The binder covered a surface of a bacterial protein-tyrosine-phosphatase made mostly of loops, where exposed tyrosines and histidines were bordered by lysines and arginines. All structures were computed, and every effect on binding reported here came from calculation rather than experiment.

Target sequence: MTKVLFVCMGNICRSPMAEGMFRKAIRDAGLDRHVEADSAGTHAYHVGSPPDPRAQQAISRRGADISQLRGRKVADEDFEHFDYILAMDGDNYSKLIQRAPAHHHGKIRRLLSFSRKYPNLDVVDPYYGGARGFEENLDMIEDAVQGLIRDISGDNQVKMRSGR

Starting binder, an 83-residue miniprotein: MELYEALGYTKEQFEKIFELIRNSDNPEENLKIFNELFKKFKELGDKIDPEMIEELRDLLKKFVKYADFSEEQKEELLKLLNQ

The binder engaged this surface chiefly through its second and fourth helices. Its Leu3, Phe14, Phe18 and Leu59 gathered around target Tyr45, while its Ile21, Arg22 and Tyr66 met target Tyr128. Acidic residues on the fourth helix faced target Lys73, Lys95 and Arg99. Each candidate was made from, and compared with, the reference, meaning the best design up to that point.

## Candidate 1

With Glu15Leu and Glu19Pro, the binder was predicted to hold the target far less firmly. No reliable pose emerged. Leucine could not reproduce the hydrogen bond from Glu15 to target His46. Glu19 had only grazed target Tyr127, but proline may have distorted the second helix.

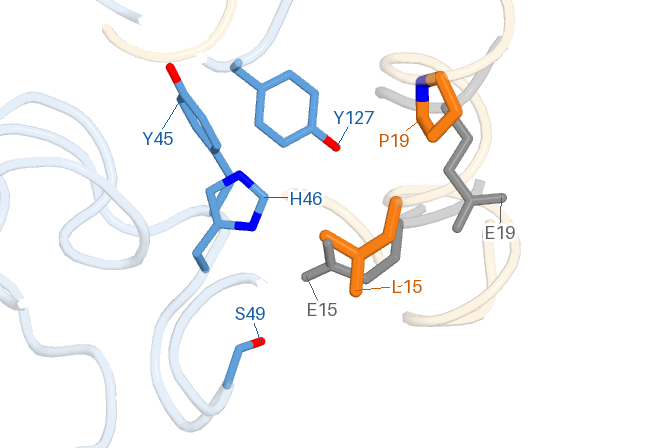
Glu15Leu and Glu19Pro near target Tyr45, His46, Ser49 and Tyr127, with old side chains gray, new ones orange and target residues blue. These views use one predicted model apiece and draw its polar contacts as dashes; the discussion ignores those that don't recur across predictions.

## Candidate 2

When Arg22Leu and Asp58Gln were introduced, the computed verdict for binding was severe impairment. Arg22 had rested against target Tyr127 and Tyr128, despite the like charge of nearby target Arg54. Asp58 had hydrogen-bonded to target His43 and formed a salt bridge with target Lys95, which neutral glutamine could not retain. The pose became uncertain, and either edit could have been responsible.

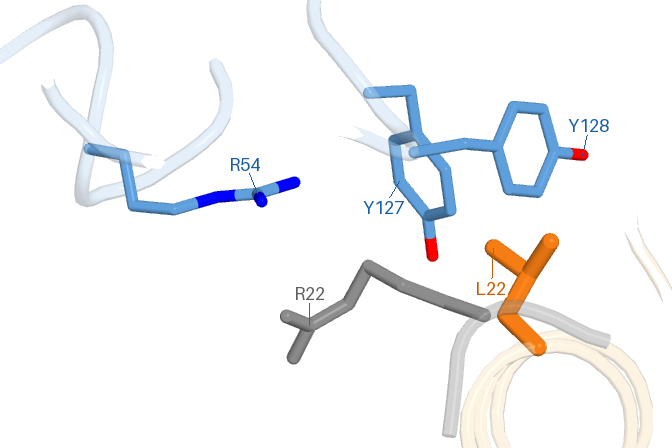
Arg22Leu, overlaid on the reference pose, with target Arg54, Tyr127 and Tyr128.

## Candidate 3

Glu2Lys with Phe18Val likely disfavored complex formation strongly, and the model settled on no clear arrangement. Glu2 had been peripheral, whereas the Phe18 ring spanned target Tyr45, His46 and Tyr127. A small valine probably could not fill that space, although the edits were not separated.

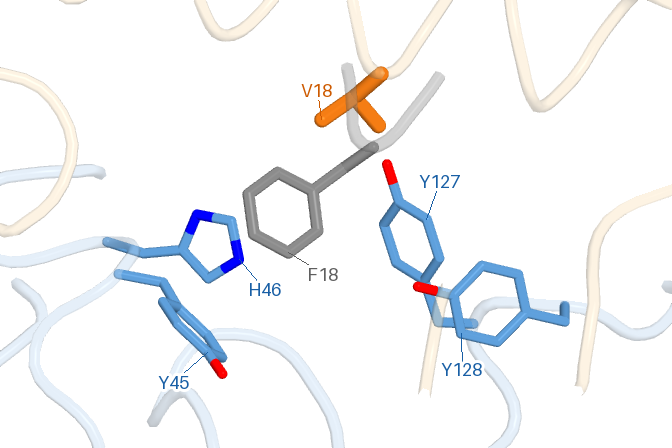
Phe18Val, overlaid on the reference pose, with target Tyr45, His46, Tyr127 and Tyr128.

## Candidate 4

Tyr66Phe was predicted to be unfavorable for binding, and it left the pose in doubt. Tyr66 had lain against target Tyr128. Phenylalanine kept the ring and lacked only the hydroxyl, so that group appeared to matter, although the contacts did not show why.

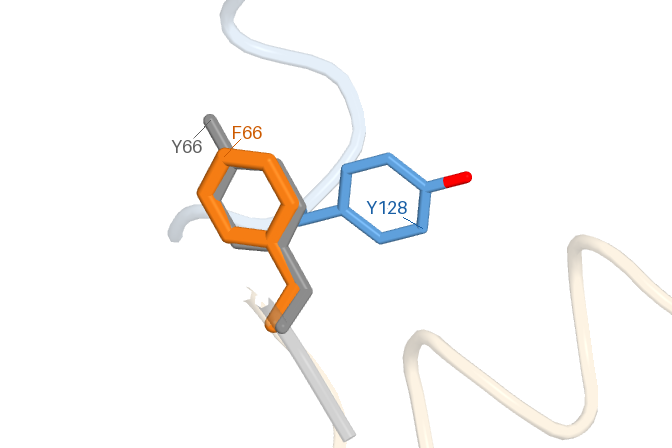
Tyr66Phe beside target Tyr128.

## Candidate 5

With Glu2Ala, Phe14Tyr, Ile21Tyr and Glu55Leu, the modelled binder appeared to bind far less tightly. It could not be placed reliably. Glu55 had lain along target His43 and Ala44, hydrogen-bonding to the Ala44 backbone and forming a salt bridge with target Lys73. Leucine offered neither polar interaction, and the new tyrosines may also have crowded target Tyr45 and Tyr128.

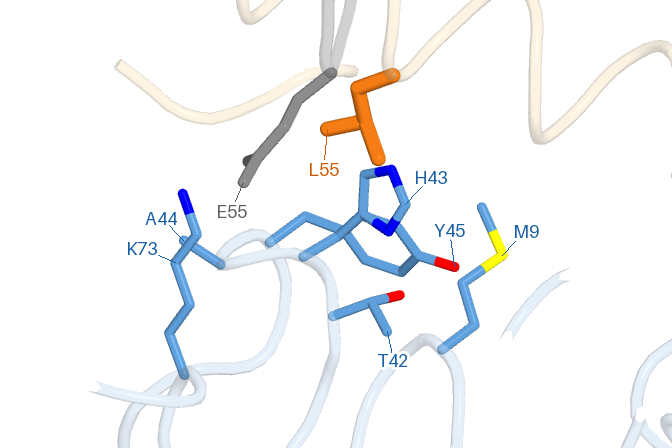
Glu55Leu with target Met9, Thr42, His43, Ala44, Tyr45 and Lys73.

## Candidate 6

With Ile21Lys and Glu55Leu, the binder was expected to hold the target much less firmly, and its position was unresolved. The Glu55 carboxylate was again removed, while a charged side chain replaced the hydrophobic partner of target Tyr128. Either change could have contributed.

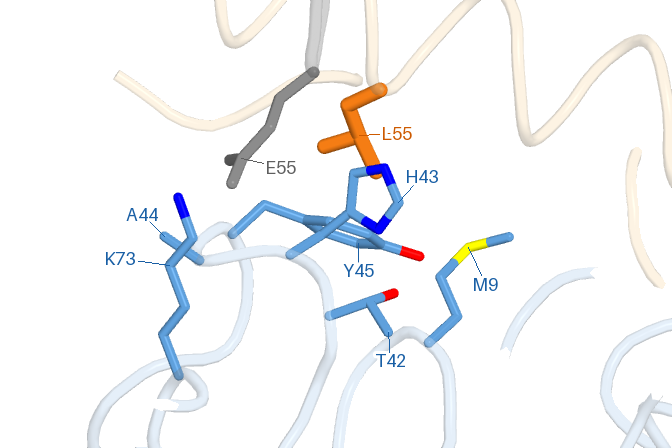
Glu55Leu among target Met9, His43, Ala44, Tyr45 and Lys73.

## Candidate 7

Introducing Phe14Met and Glu55Asp brought a predicted verdict of major impairment, without a dependable pose. Aspartate kept the charge but may have been too short to reach both Ala44 and Lys73 of the target. Methionine also removed an aromatic neighbor of target Tyr45, so length alone could not be blamed.

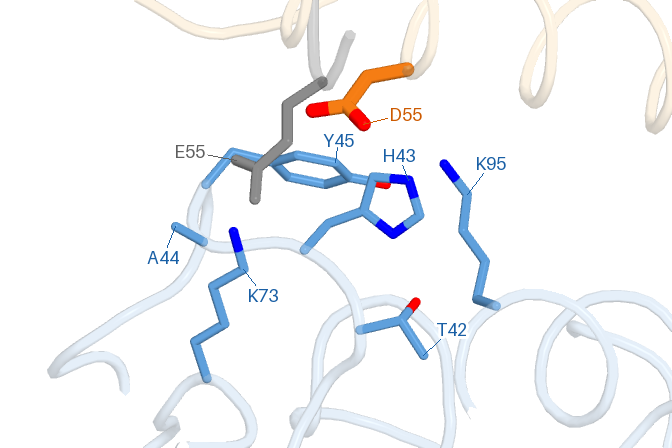
Glu55Asp with target Thr42, His43, Ala44, Tyr45, Lys73 and Lys95.

## Candidate 8

Lys62Leu likely favored complex formation, by a large computed margin. Lys62, on the fourth helix, had touched target Met9 and formed a salt bridge with target Asp125. Leucine gave up the bridge and kept the Met9 contact. A hydrophobic side chain plausibly suited the methionine better, since shielding a charge from water can cost more than an ion pair returns. This candidate became the reference.

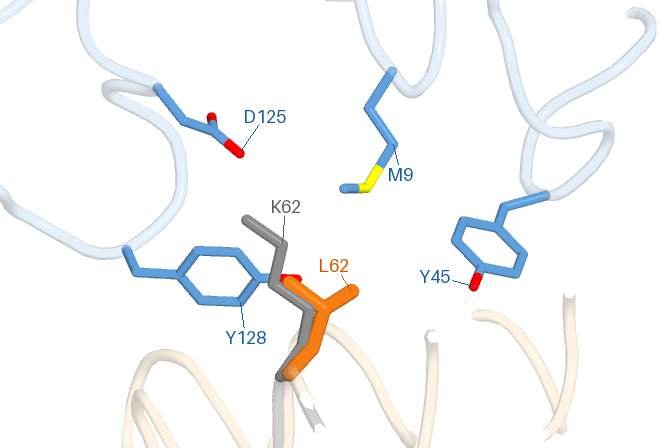
Lys62Leu with target Met9, Tyr45, Asp125 and Tyr128.

## Candidate 9

Glu55Ile was computed to be highly unfavorable for binding, and no convincing complex was obtained. Made alone, this edit showed that position 55 was sensitive in its own right. The probable cause was loss of the carboxylate that linked the target's Ala44 backbone and Lys73.

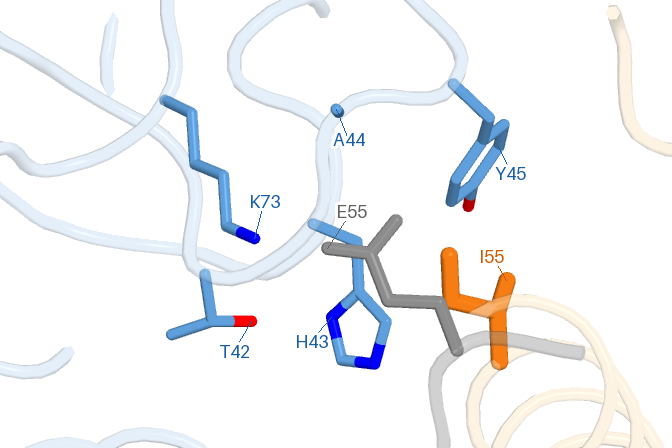
Glu55Ile with target Thr42, His43, Ala44, Tyr45 and Lys73.

## Candidate 10

With Glu2His, Glu19Asp, Ile21Ala and Glu55Met, the binder appeared in the model to bind much less tightly. Its placement was uncertain. Positions 2 and 19 had made only marginal contact, so likelier causes were the uncharged methionine facing target Lys73 and the smaller alanine facing target Tyr128.

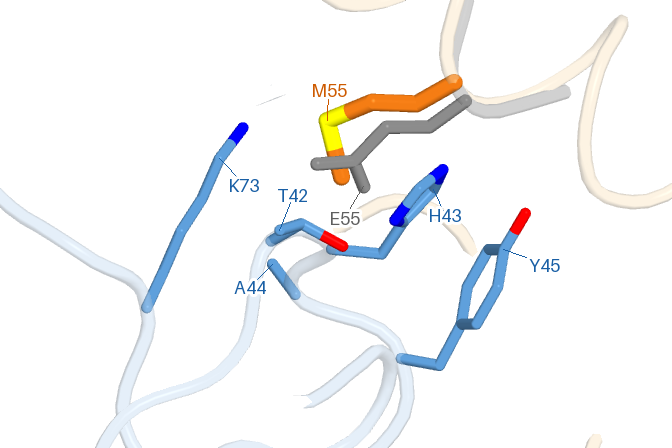
Glu55Met, overlaid on the reference pose, with target His43, Ala44, Tyr45 and Lys73.

## Candidate 11

With Asp58Gly, the binder was predicted to hold the target far less firmly, and the pose lost definition. Glycine had no side chain to meet target His43 or pair with target Lys95. Its flexibility may also have weakened the fourth helix.

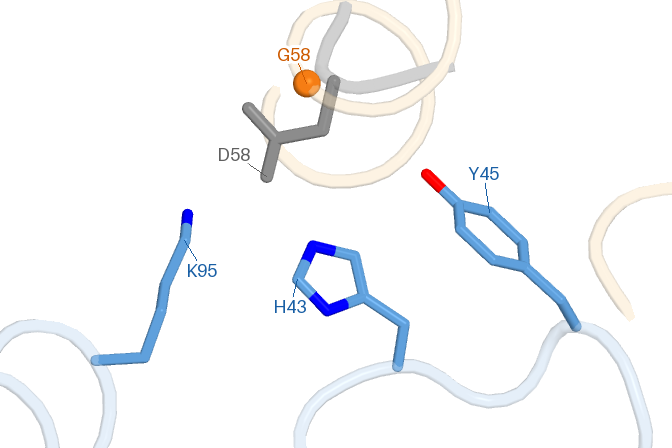
Asp58Gly, overlaid on the reference pose, with target His43, Tyr45 and Lys95.

## Candidate 12

When Glu2Leu, Asn23Asp, Pro27Lys and Ile33Val were introduced, the computed verdict for binding was improvement. Glu2 had brushed target Ala44, and Leu2 lightly touched both Ala44 and Val47, a small nonpolar patch. The other edited positions made no persistent target contact. Binder Arg22 stopped pressing against target Arg54, although their charges remained close. These small shifts did not clearly explain the gain, and all four edits were carried into the new reference.

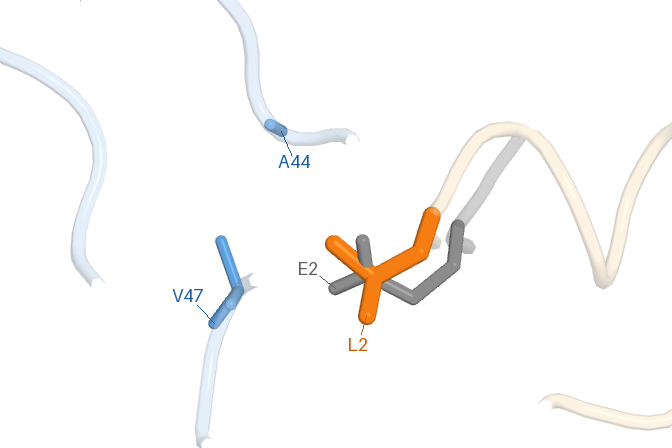
Glu2Leu beside target Ala44 and Val47.

## Candidate 13

Ile21Gly likely disfavored complex formation greatly, and the model gave no trustworthy pose. This single edit removed the side chain that had rested on target Tyr128. Lost hydrophobic contact, a looser second helix or both could have accounted for the result.

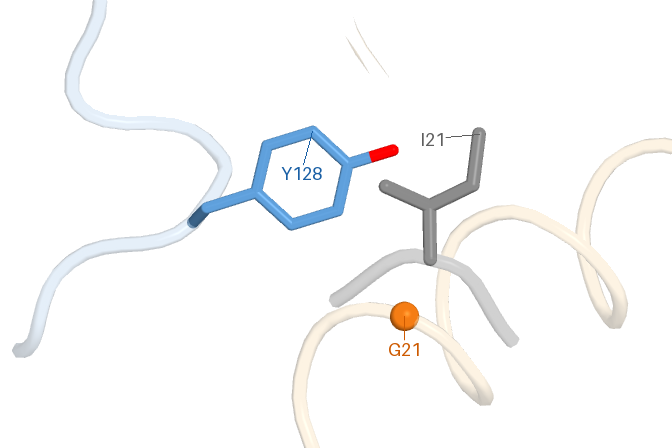
Ile21Gly beside target Tyr128.

## Candidate 14

Together, Phe18Lys, Arg22Glu, Leu62Lys and Leu77Val were predicted to be very unfavorable for binding. No clear pose remained. Charges replaced the Phe18 ring beside target Tyr45 and the leucine beside target Met9. Glutamate might have complemented target Arg54, but it displaced an arginine that by then hydrogen-bonded to target Tyr127. Leu77 lay outside the interface, and the individual effects could not be separated.

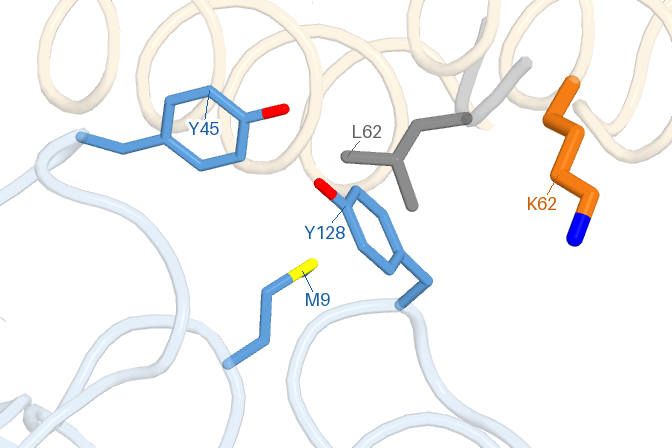
Leu62Lys, overlaid on the reference pose, with target Met9, Tyr45 and Tyr128.

## Candidate 15

With Leu2Ile, Lys11Ile, Glu19Ser and Glu55Gln, the modelled binder appeared to bind far less tightly and could not be positioned with confidence. Lys11 had hydrogen-bonded to target Ser49 and the target's Val47 backbone, which an isoleucine side chain could not do. Glutamine preserved the length of Glu55 without its charge. Both losses seemed likelier causes than the peripheral edits at positions 2 and 19.

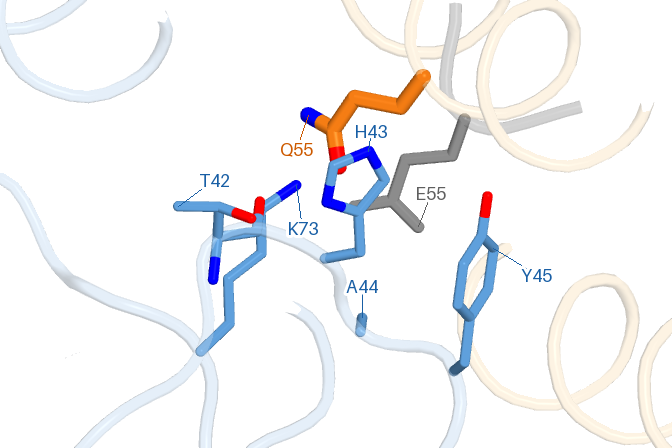
Glu55Gln, overlaid on the reference pose, with target His43, Ala44, Tyr45 and Lys73.

## Candidate 16

With Lys11Gln, Glu15Thr, Glu51Ser and Asp58Gln, the binder was expected to hold the target much less firmly, and the pose was ambiguous. Shorter side chains replaced those reaching target His46, Val47 and Ser49. The acidic partners of target Arg99 and Lys95, Glu51 and Asp58, were neutralized as well. No single loss could be held responsible.

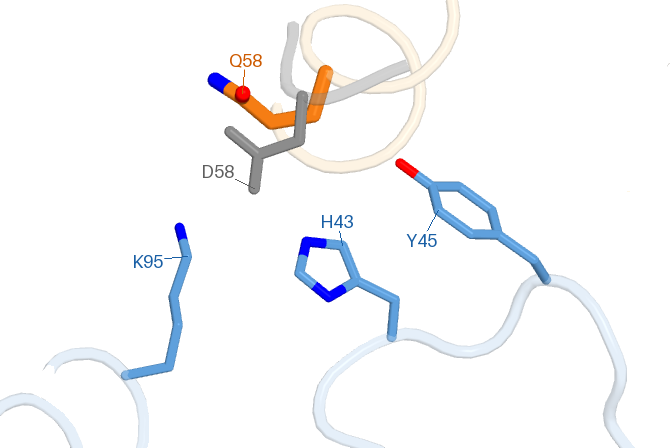
Asp58Gln with target His43, Tyr45 and Lys95.

## Candidate 17

Introducing Tyr9Ile and Met52Val yielded a predicted improvement in binding. Neither position, in a loop and the fourth helix respectively, touched the target consistently before or after. Binder Glu55 gained close contact with target Tyr45, suggesting an indirect adjustment of the fit. Both edits were retained in the new reference.

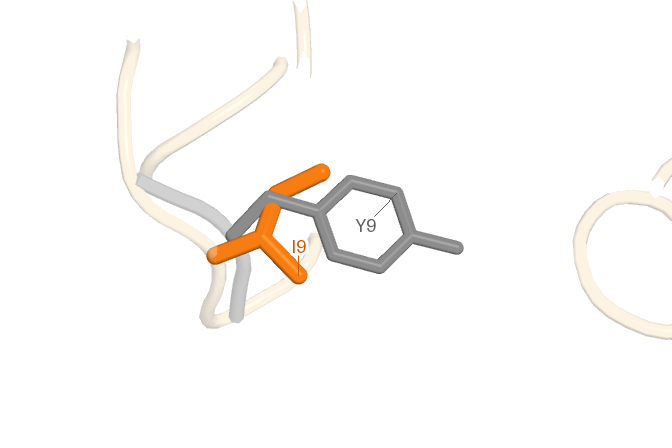
Tyr9Ile, with no target residue near enough to be drawn.

## Candidate 18

Glu51Asn likely left complex formation about unaffected in the model. Glu51 had formed salt bridges with target Lys73 and Arg99, whereas asparagine only skimmed Lys73. Those bridges apparently added little, perhaps because water competed for the charges or because binder Glu55 could still pair with Lys73. The reference was kept.

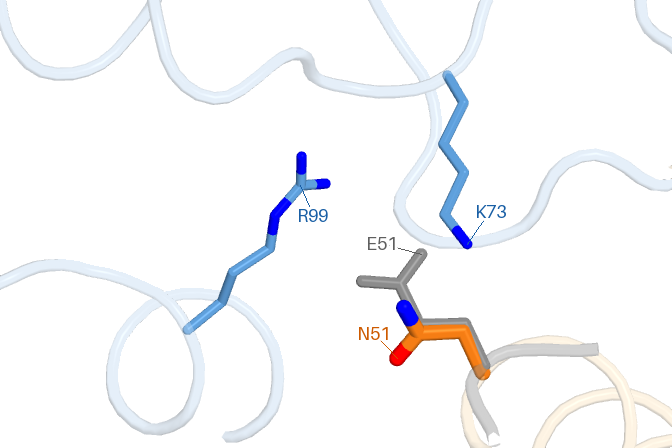
Glu51Asn with target Lys73 and Arg99.

## Final design and target preferences

The best design was candidate 17, which carried Glu2Leu, Tyr9Ile, Asn23Asp, Pro27Lys, Ile33Val, Met52Val and Lys62Leu. It was predicted to bind far better than the starting binder, with a well-defined interface that also included a salt bridge from binder Glu54 to target Lys95.

Final sequence: MLLYEALGITKEQFEKIFELIRDSDNKEENLKVFNELFKKFKELGDKIDPEVIEELRDLLKLFVKYADFSEEQKEELLKLLNQ

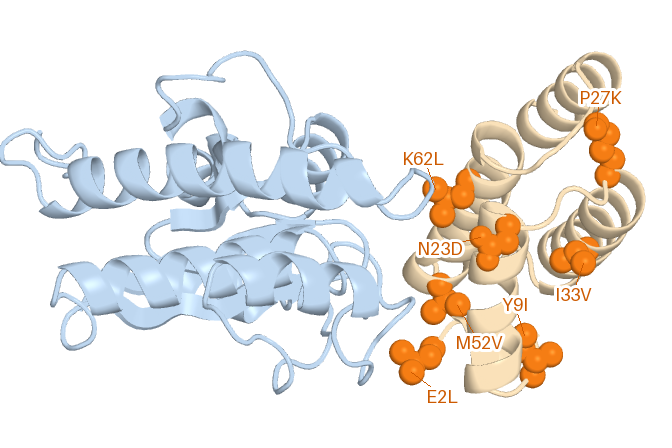
The final complex, with the target pale blue, the binder pale orange and side chains differing from the start as orange spheres.

The predictions favored hydrophobic cover for the target's exposed nonpolar groups. Single edits supported leucine over lysine at binder position 62, against Met9, and supported keeping binder Ile21 and Tyr66 against Tyr128. Binder Leu3, Phe14, Phe18 and Leu59 enclosed target Tyr45, although none was tested alone.

The predictions also favored acidic binder residues that combined a salt bridge with a hydrogen bond and close contact: Glu55 at target Ala44 and Lys73, and Asp58 at target His43 and Lys95. The charge of binder Glu51 appeared dispensable. Evidence for keeping the hydrogen-bonding binder residues Lys11, Glu15 and Arg22 came only from combined edits. The changes to avoid, by these predictions, were replacing Glu55 or Asp58, removing the Tyr66 hydroxyl, placing glycine or proline in the contacting helices, and putting charges at the binder's hydrophobic contact positions.